A phenylalanine in a helix near the C terminus is the landmark of this site on the IstB-like ATP binding protein of Alicyclobacillus macrosporangiidus, here the target of an 80-residue minibinder.

Target sequence: MQAPQRCGASVRVVQTFTHNPRRLKGTVKLELEKSLMRSFSAGNWLNAHHNILITGPTGVGKSYIACALGNFACRQGRTTRYFRTSRIMSELAMARGDGSFQRVLSKLAKTEVLILDDFGLSPLTSNQCTDLMEVIDDRTNAVTIIASRLPIENWYATFEDPTTADAILDRLVHNAYKIRLTGESMRKIRGFLTEDSAETRE

Starting binder: GEEEYDFTERELEIIKEFDVMIDVYEELVEDNPDEGNSAVVKFMIFLVLMYAVARKFNVDPDKAFSLFFKYFLGDDDDDQ

Folding the sequences together gives this model.
């Protein structure tokens, strides 16, 4: 799954299909009502501006999930940007040095869906905590998707500045949707359809 | 006229994969018992797996969604 860069494309028109064979409707239970699935497929759940936190023991399946959600948002006409966390922190540091920091912050604030991949892989320095706080503080009406190999309860320890960590994590975790992947679930995603399934790739 | 359309051979291949996808979906849902967000989380899991099927068969995700709704949920363009 390629990470989305930027999109504002219109939603595609669905083709006409024959009416259903009903044999599976009564025997398959997704535990999602049909009206809810239609509402969610239209992207209504993005309008709540809840963050999405994806955790689990490897980065490959989590990145796949984050990018799939980002591509869905793109197809709904939402602006979407993807960064590895270390990359965005480097870009913010460079933006301070070249005078473009406020312009970069404004661009991130206007991005409707922001994906931060590999969160917590490296500890954040005090300067990086400050920069990240600036980004998160401006995104109260936007969706931030975090993918991390660390459980959420371990994120606090990755911040060098505990006061800033409290502020950031309170904002990220508040009302967030959480997807927790185990080693079993990650293996099944890889073996099923992920690009890490080498024996099914060719 | 009103017609019931048969699925193409390619569509039938995709439909077979939906059975496997549903098994994986059920296992992933069991890994995420967060009651406060279960409906949206379930949808996100479904969405991700549907994108995986679409990628595997090199079809547009919107077409894969439409095919699933048509075959498994009995969804027609105007479903009452």
């Amino acid at each position: 799954m390629q990470a989305p860069q930027r999109c504002g494309a219109s939603v595609r028109v669905v083709q006409t299909f024959t009416h259903n064979p009903r044999r599976l409707k009564g025997t398959v239970k997704l535990e999602l009502e049909k009206s809810l699935m239609r509402s969610f497929s239209a992207g209504n759940w993005l309008n709540a501006h809840h963050n999405i936190l994806i955790t689990g023991p490897t980065g490959v399946g989590k990145s796949y999930i984050a990018c799939a959600l980002g591509n869905f948002a793109c197809r709904q006409g939402r602006t979407t940007r993807y960064f590895r966390t270390s990359r965005i922190m480097s870009e913010l540091a460079m933006a301070r040095g070249d005078g473009s920091f406020q312009r970069v912050l404004s661009k991130l604030a206007k991005t409707e869906v922001l994906i931060l991949d590999d969160f917590g892989l490296s500890p954040l320095t005090s300067n990086q905590c400050t920069d990240l706080m600036e980004v998160i503080d401006d995104r109260t009406n936007a969706v931030t998707i975090i993918a991390s190999r660390l459980p959420i309860e371990n994120w606090y320890a990755t911040f060098e500045d505990p006061t800033t960590a409290d502020a950031i994590l309170d904002r990220l975790v508040h009302n967030a949707y959480k997807i927790r992947l185990t080693g079993e679930s990650m293996r099944k995603i890889r073996g099923f359809l992920t690009e890490d399934s080498a024996e099914t790739r060719e | 006229g009103e017609e019931e359309y048969d699925f193409t051979e390619r569509e039938l291949e995709i439909i077979k994969e939906f059975d496997v996808m549903i098994d994986v979906y059920e296992e992933l849902v069991e890994d995420n018992p967060d009651e406060g967000n279960s409906a949206v989380v379930k949808f996100m899991i479904f969405l991700v797996l549907m994108y995986a099927v679409a990628r595997k068969f090199n079809v547009d995700p919107d077409k894969a969604f439409s095919l699933f709704f048509k075959y498994f949920l009995g969804d027609d363009d105007d479903d009452q």

All structures and binding outcomes described here come from prediction, and none has been measured.

At the start, binder helix 1 meets that phenylalanine, target Phe192, along with target Leu30. Helix 2 lies across a hydrophobic surface that includes target Phe40, Trp45, Ile65 and Phe72, and acidic binder residues pair with target Arg75. Each round edits the baseline, the best design so far, and is compared with it. Edited positions always belong to the binder.

Round 1 applies G1N/I22L/K42R, which is predicted to improve binding. Arg42 keeps the lysine's salt bridge to target Glu31 and adds a hydrogen bond to the backbone of target Leu30, as suits a guanidinium group with several donors. Leu22 reaches target Lys29 and Leu30, where isoleucine had no lasting contact, while position 1 stays unengaged. The binder also shifts, so no single edit can be credited. All three enter the baseline.

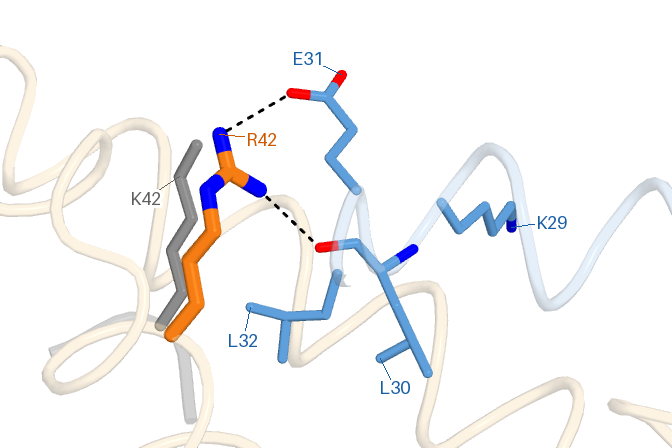
K42R beside target Leu30, Glu31 and Leu32, with the old side chain gray, the new one orange and target residues blue. Here and below, any dashes link polar atoms that lie close in one sampled model; the text goes by what most predictions agree on, which may be fewer bonds.

In round 2, F7Y/F43Y is predicted to impair binding. Binder Phe43 rests against target Phe40, Ser41 and Trp45. Tyrosine keeps Phe40 but turns toward Leu32, Leu36 and Met37, hydrogen bonding to the target backbone at Glu33. The hydroxyl may draw the ring from its seat, and the shifted binder loses salt bridges to target Lys25 and Lys29. Position 7 has no steady contact either way.

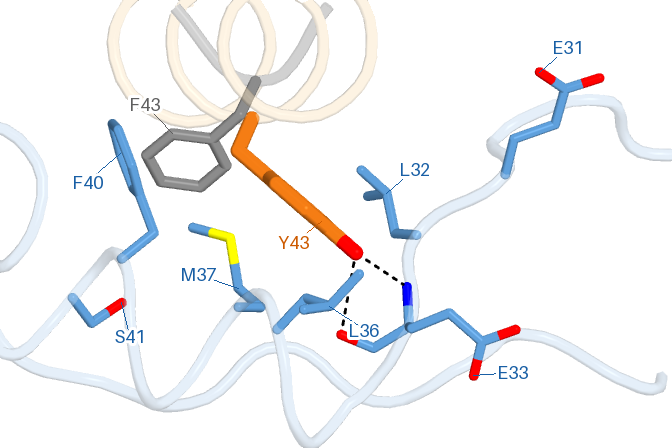
F43Y with target Leu32, Glu33, Met37, Phe40 and Ser41.

Round 3, E17R/V48A, is predicted to be advantageous. Binder Glu17 only leans on target Phe192, whereas arginine also bonds to its backbone and forms salt bridges with Glu195 and Asp196, plausibly a better match for this acidic stretch. Val48 touches target Tyr64, Ile65, Ala68 and Leu69. The smaller alanine keeps Ile65 and gains a backbone hydrogen bond to Tyr64, perhaps by letting helix 2 settle closer. Both edits are carried forward, their contributions unseparated.

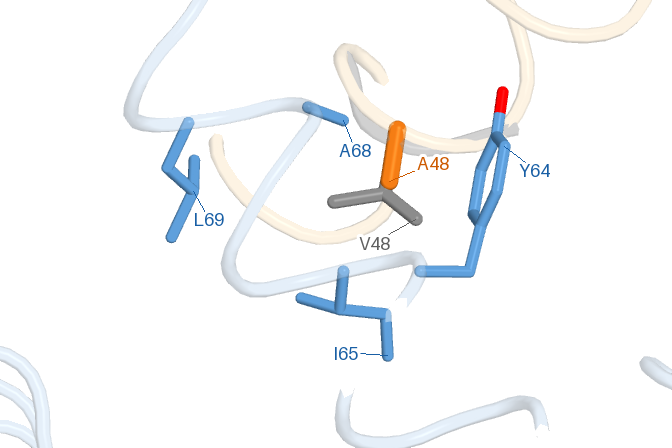
V48A with target Tyr64, Ile65, Ala68 and Leu69.

D31E/F69I/L73Q, in round 4, is predicted to be damaging. The longer acid at binder position 31 still hydrogen bonds to target Thr182 and Ser185 but no longer nestles against Thr182. Ile69 retains target Met37, and Gln73 trades nonpolar contact with target Leu30 for a backbone bond at Leu32. Looser packing may explain the loss.

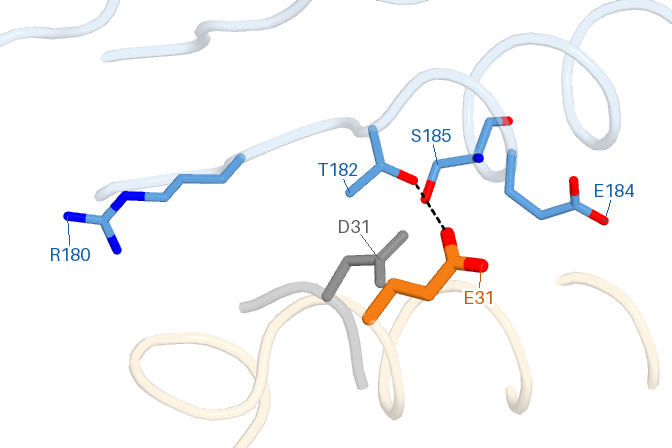
D31E with target Thr182 and Ser185.

Binding is predicted to suffer in round 5, with Y51Q/F69Y. Binder Tyr51 spreads its ring over target Asn71, Phe72 and Arg75, while glutamine engages only Ala68, probably a poor exchange for that broad surface. Tyr69 also leaves target Met37 for Lys34.

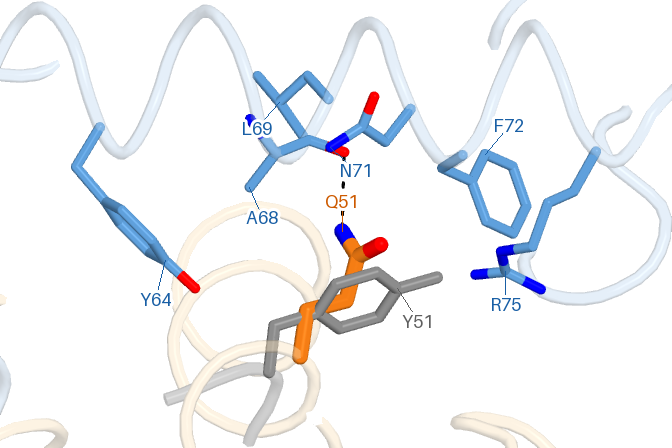
Y51Q with target Ala68, Asn71, Phe72 and Arg75.

Round 6 introduces Y25V/G74Q, predicted to impair binding severely. Binder Tyr25 both covers target Leu30 and hydrogen bonds to its backbone. Valine, short and without a hydroxyl, only grazes it. Gln74 loses the glycine's faint contacts with target Arg23 and Lys34, and the binder moves.

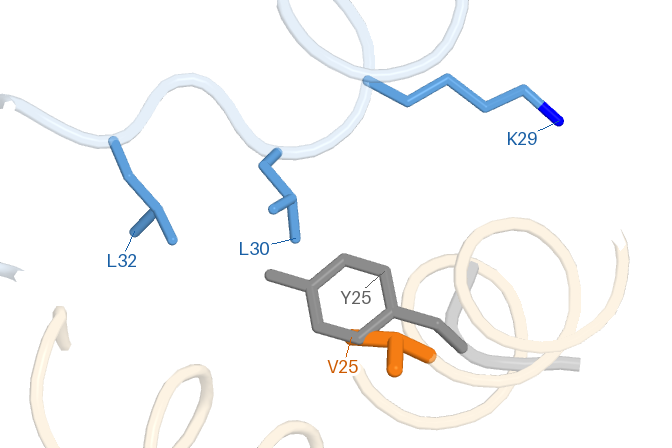
Y25V with target Lys29, Leu30 and Leu32.

E26D/F43W is predicted to be tolerated in round 7, and the baseline stands. Unlike the earlier tyrosine, binder Trp43 preserves the contacts with target Phe40, Ser41 and Trp45, adding Met37, Phe72 and a hydrogen bond to Ser41. The site appears to have room for the larger ring, though binder Val40 loses target Trp45. Position 26 is marginal with either acid.

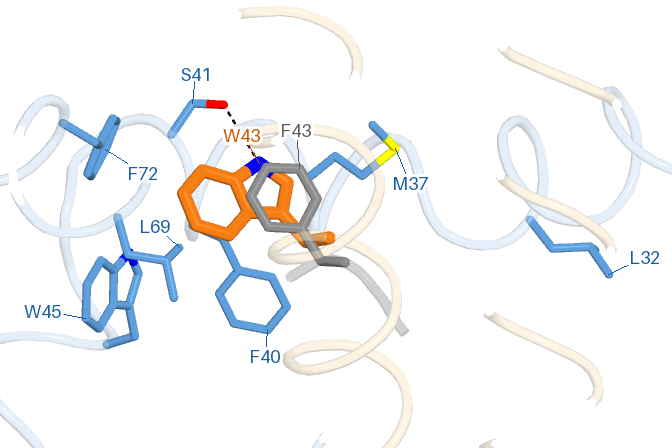
F43W with target Met37, Phe40, Ser41, Trp45 and Phe72.

Round 8 tests E26D/D60S, which leaves predicted binding about the same and is not retained. Asp26 has no lasting partner, and Ser60 gives up a salt bridge to target Arg75. That bridge seems dispensable, possibly because binder Asp62 pairs with the same arginine.

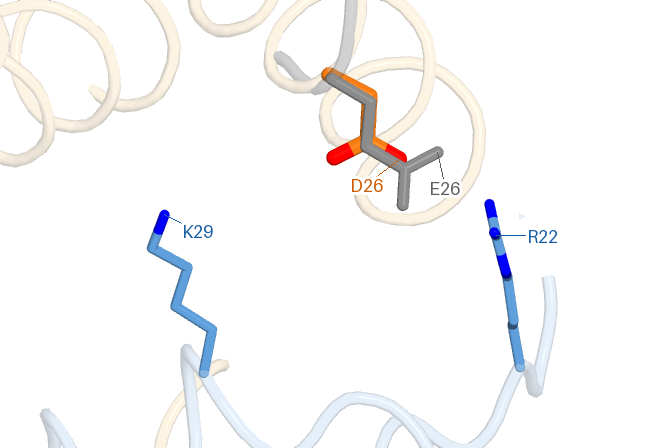
E26D with target Arg22 and Lys29.

For F7L/F68H in round 9, the prediction is heavy damage. Binder Phe68 lies against target Leu30, and the smaller, more polar histidine finds no partner. The binder shifts, losing the backbone-mediated bonds of its Arg17 and Ala48. Position 7 makes no steady target contact, so any effect there is probably indirect.

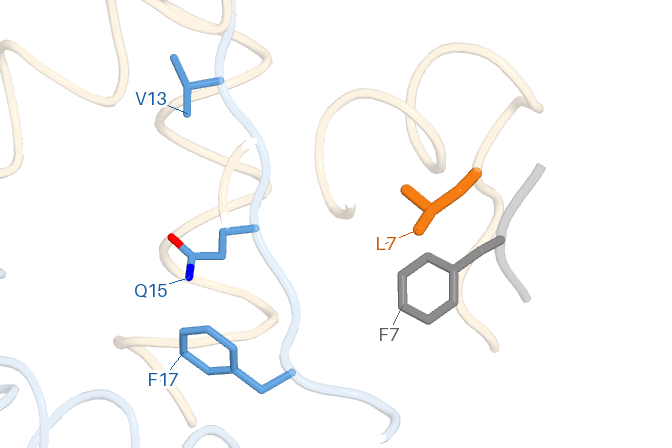
F7L with target Val13, Gln15 and Phe17.

Round 10, E4V/S38G, is predicted to be strongly damaging. Binder position 4 exchanges contact with target Val14 for a brush with Thr16, and Gly38 loses a faint touch on target Tyr177. These small changes hardly explain the result. Glycine may loosen the approach to binder helix 2, which loses contacts with target Ser41, Trp45 and Tyr64.

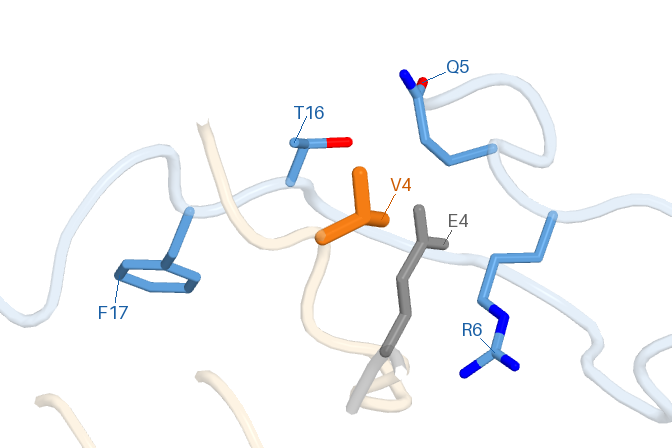
E4V with target Thr16 and Phe17, the old binder laid onto the new pose.

In round 11, Y5H/L47Y/A48Y is predicted to impair binding sharply. His5 keeps target Phe17 but loses a backbone pairing with Gln15, and Tyr47 meets target Phe72 as leucine did. Tyr48 touches more of the target, including Ala68 and Ile189, but lacks the alanine's bond to Tyr64. Its bulk may push helix 2 aside, since the pose changes and binder Tyr51 leaves target Phe72 and Arg75.

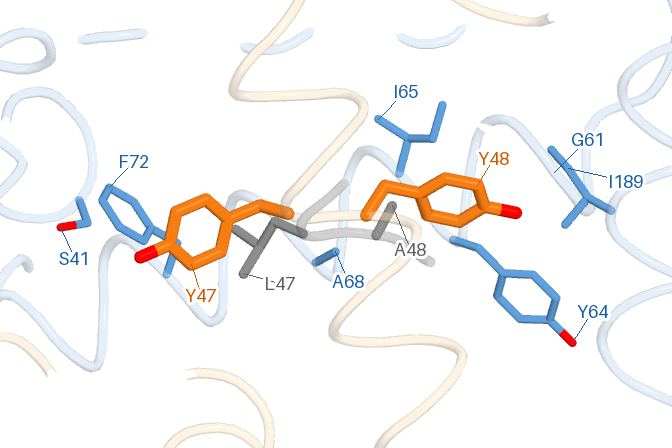
A48Y and L47Y with target Tyr64, Ile65, Ala68, Phe72 and Ile189.

The edits of round 12, E35W/F68S, are predicted to be damaging. Trp35 moves from the glutamate's partner, target Lys178, to Ile179 and Leu181 and bonds to the Arg180 backbone. However, Ser68 abandons target Leu30, and binder Asp31 loses its bonds to target Thr182 and Ser185. Both replacements of Phe68 thus forfeit the same hydrophobic contact.

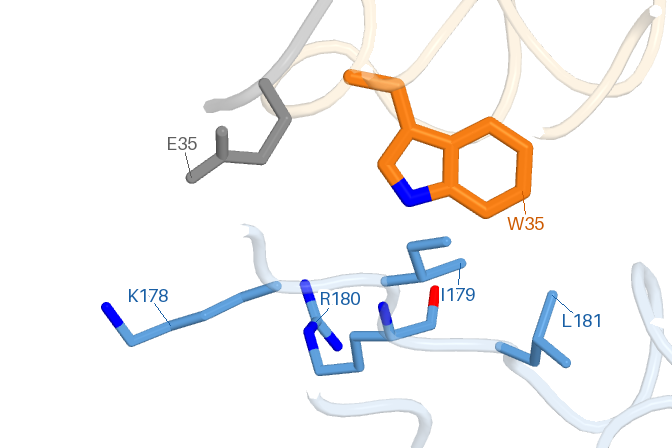
E35W with target Lys178, Ile179, Arg180 and Leu181.

Round 13 combines Y25V/N32Q/D79Y and is predicted to impair binding. Gln32 reproduces the asparagine's contacts with target Ile179 and Arg180, and Tyr79 turns a glancing contact with target Arg38 into packing and a hydrogen bond. Val25 has no hold on target Leu30, which makes it the likeliest cause.

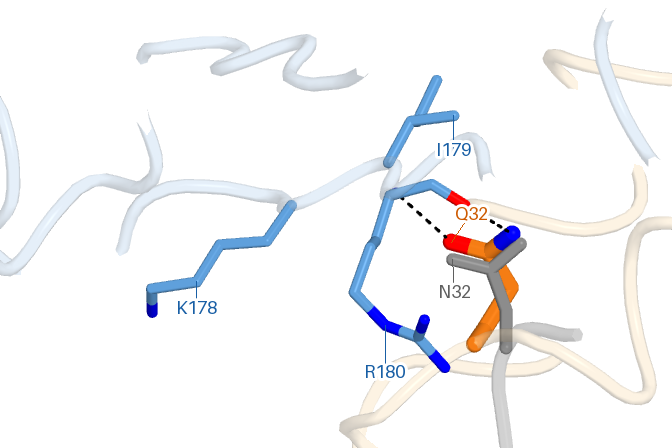
N32Q with target Lys178, Ile179 and Arg180.

D6V/L47G/F65I, in round 14, is predicted to be severely damaging, and the binder cannot be placed reliably. In the baseline, binder Asp6 and Phe65 only skim the target, while Leu47 contacts target Phe72. Glycine removes that side chain and may destabilize helix 2, but without a dependable structure this is conjecture.

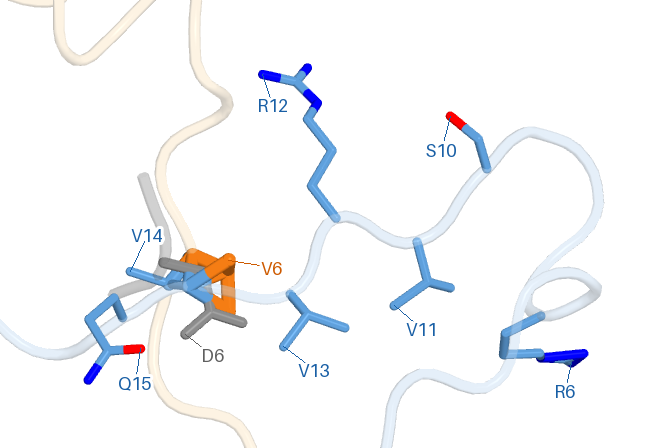
D6V with target Ser10, Val11 and Val13.

Round 15 brings S38P/Y51Q, predicted to impair binding drastically, again with no trustworthy placement. The ring that spans target Asn71, Phe72 and Arg75 is gone, and proline may constrain the binder loop near target Tyr177. The glutamine costs less in round 5, suggesting that its companion edit matters.

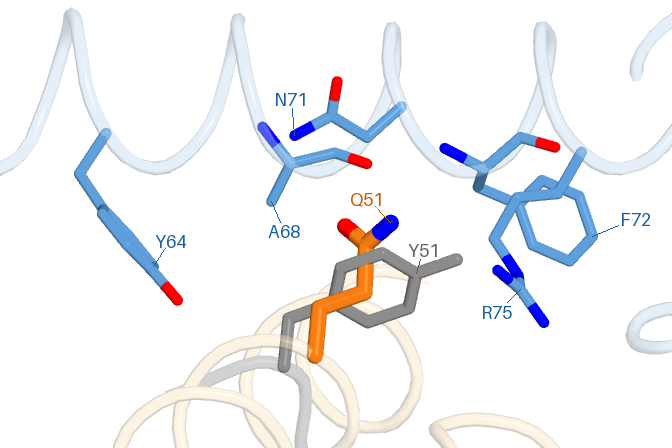
Y51Q with target Asn71, Phe72 and Arg75, the variant laid onto the earlier design's pose.

With E4N/Y25V in round 16, predicted binding declines. Asn4 loses target Val14, Val25 again fails to reach target Leu30, and the binder shifts. Every variant carrying Y25V fares worse, which implicates the lost tyrosine, although the edit never appears alone.

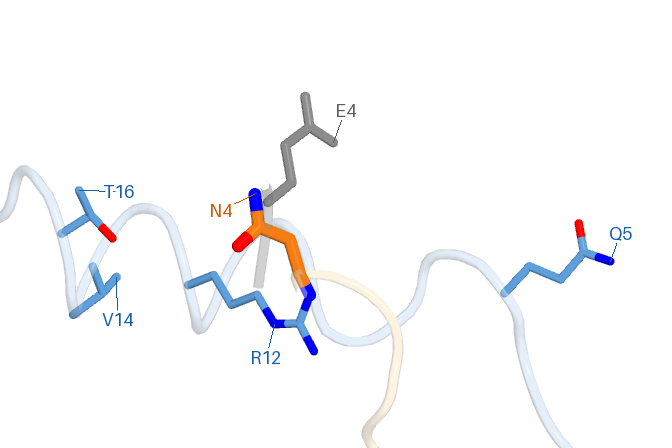
E4N with target Val14 and Thr16.

Round 17, D34T/L49Y/F65Y, is predicted to be highly damaging and yields no reliable complex. Binder Leu49 sits against target Ile189 and Phe192, where a larger, polar-tipped ring may not fit. Binder Asp34 and Phe65 have little or no target contact in the baseline, though changing them could disturb the fold.

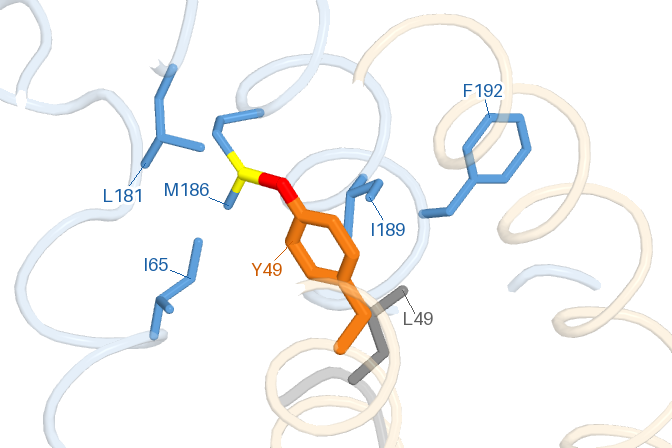
L49Y with target Ile65, Ile189 and Phe192.

The best design is the round 3 baseline, carrying G1N/E17R/I22L/K42R/V48A. It is predicted to bind far better than the start, with a confidently modelled interface.

Final binder: NEEEYDFTERELEIIKRFDVMLDVYEELVEDNPDEGNSAVVRFMIFLALMYAVARKFNVDPDKAFSLFFKYFLGDDDDDQ

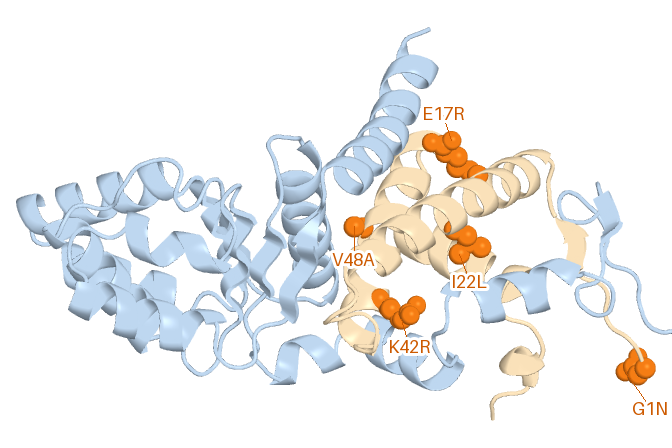
The final complex, with the target pale blue, the binder pale orange and side chains that differ from the start as orange spheres.

The predictions favor a hydrophobic interface edged with matched charges, though the grouped edits leave individual roles inferred. Target Phe192 is surrounded by aliphatic binder residues, including Val20, Met21, Val24 and Leu49, with Arg17 reaching the neighboring target acids. Target Leu30 is best served by binder Tyr25 and Phe68, with Leu22 nearby and Arg42 paired to target Glu31. Along binder helix 2, the favored pattern is phenylalanine or tryptophan at 43, Met44 against target Trp45, leucine at 47, a small residue at 48 and tyrosine at 51 over target Phe72 and Arg75. Binder positions 26 and 60 accept the changes tried. The predictions argue against stripping the rings from positions 25, 51 and 68, placing tyrosine at 43, 48 or 49, and putting glycine at 47 or either glycine or proline at 38.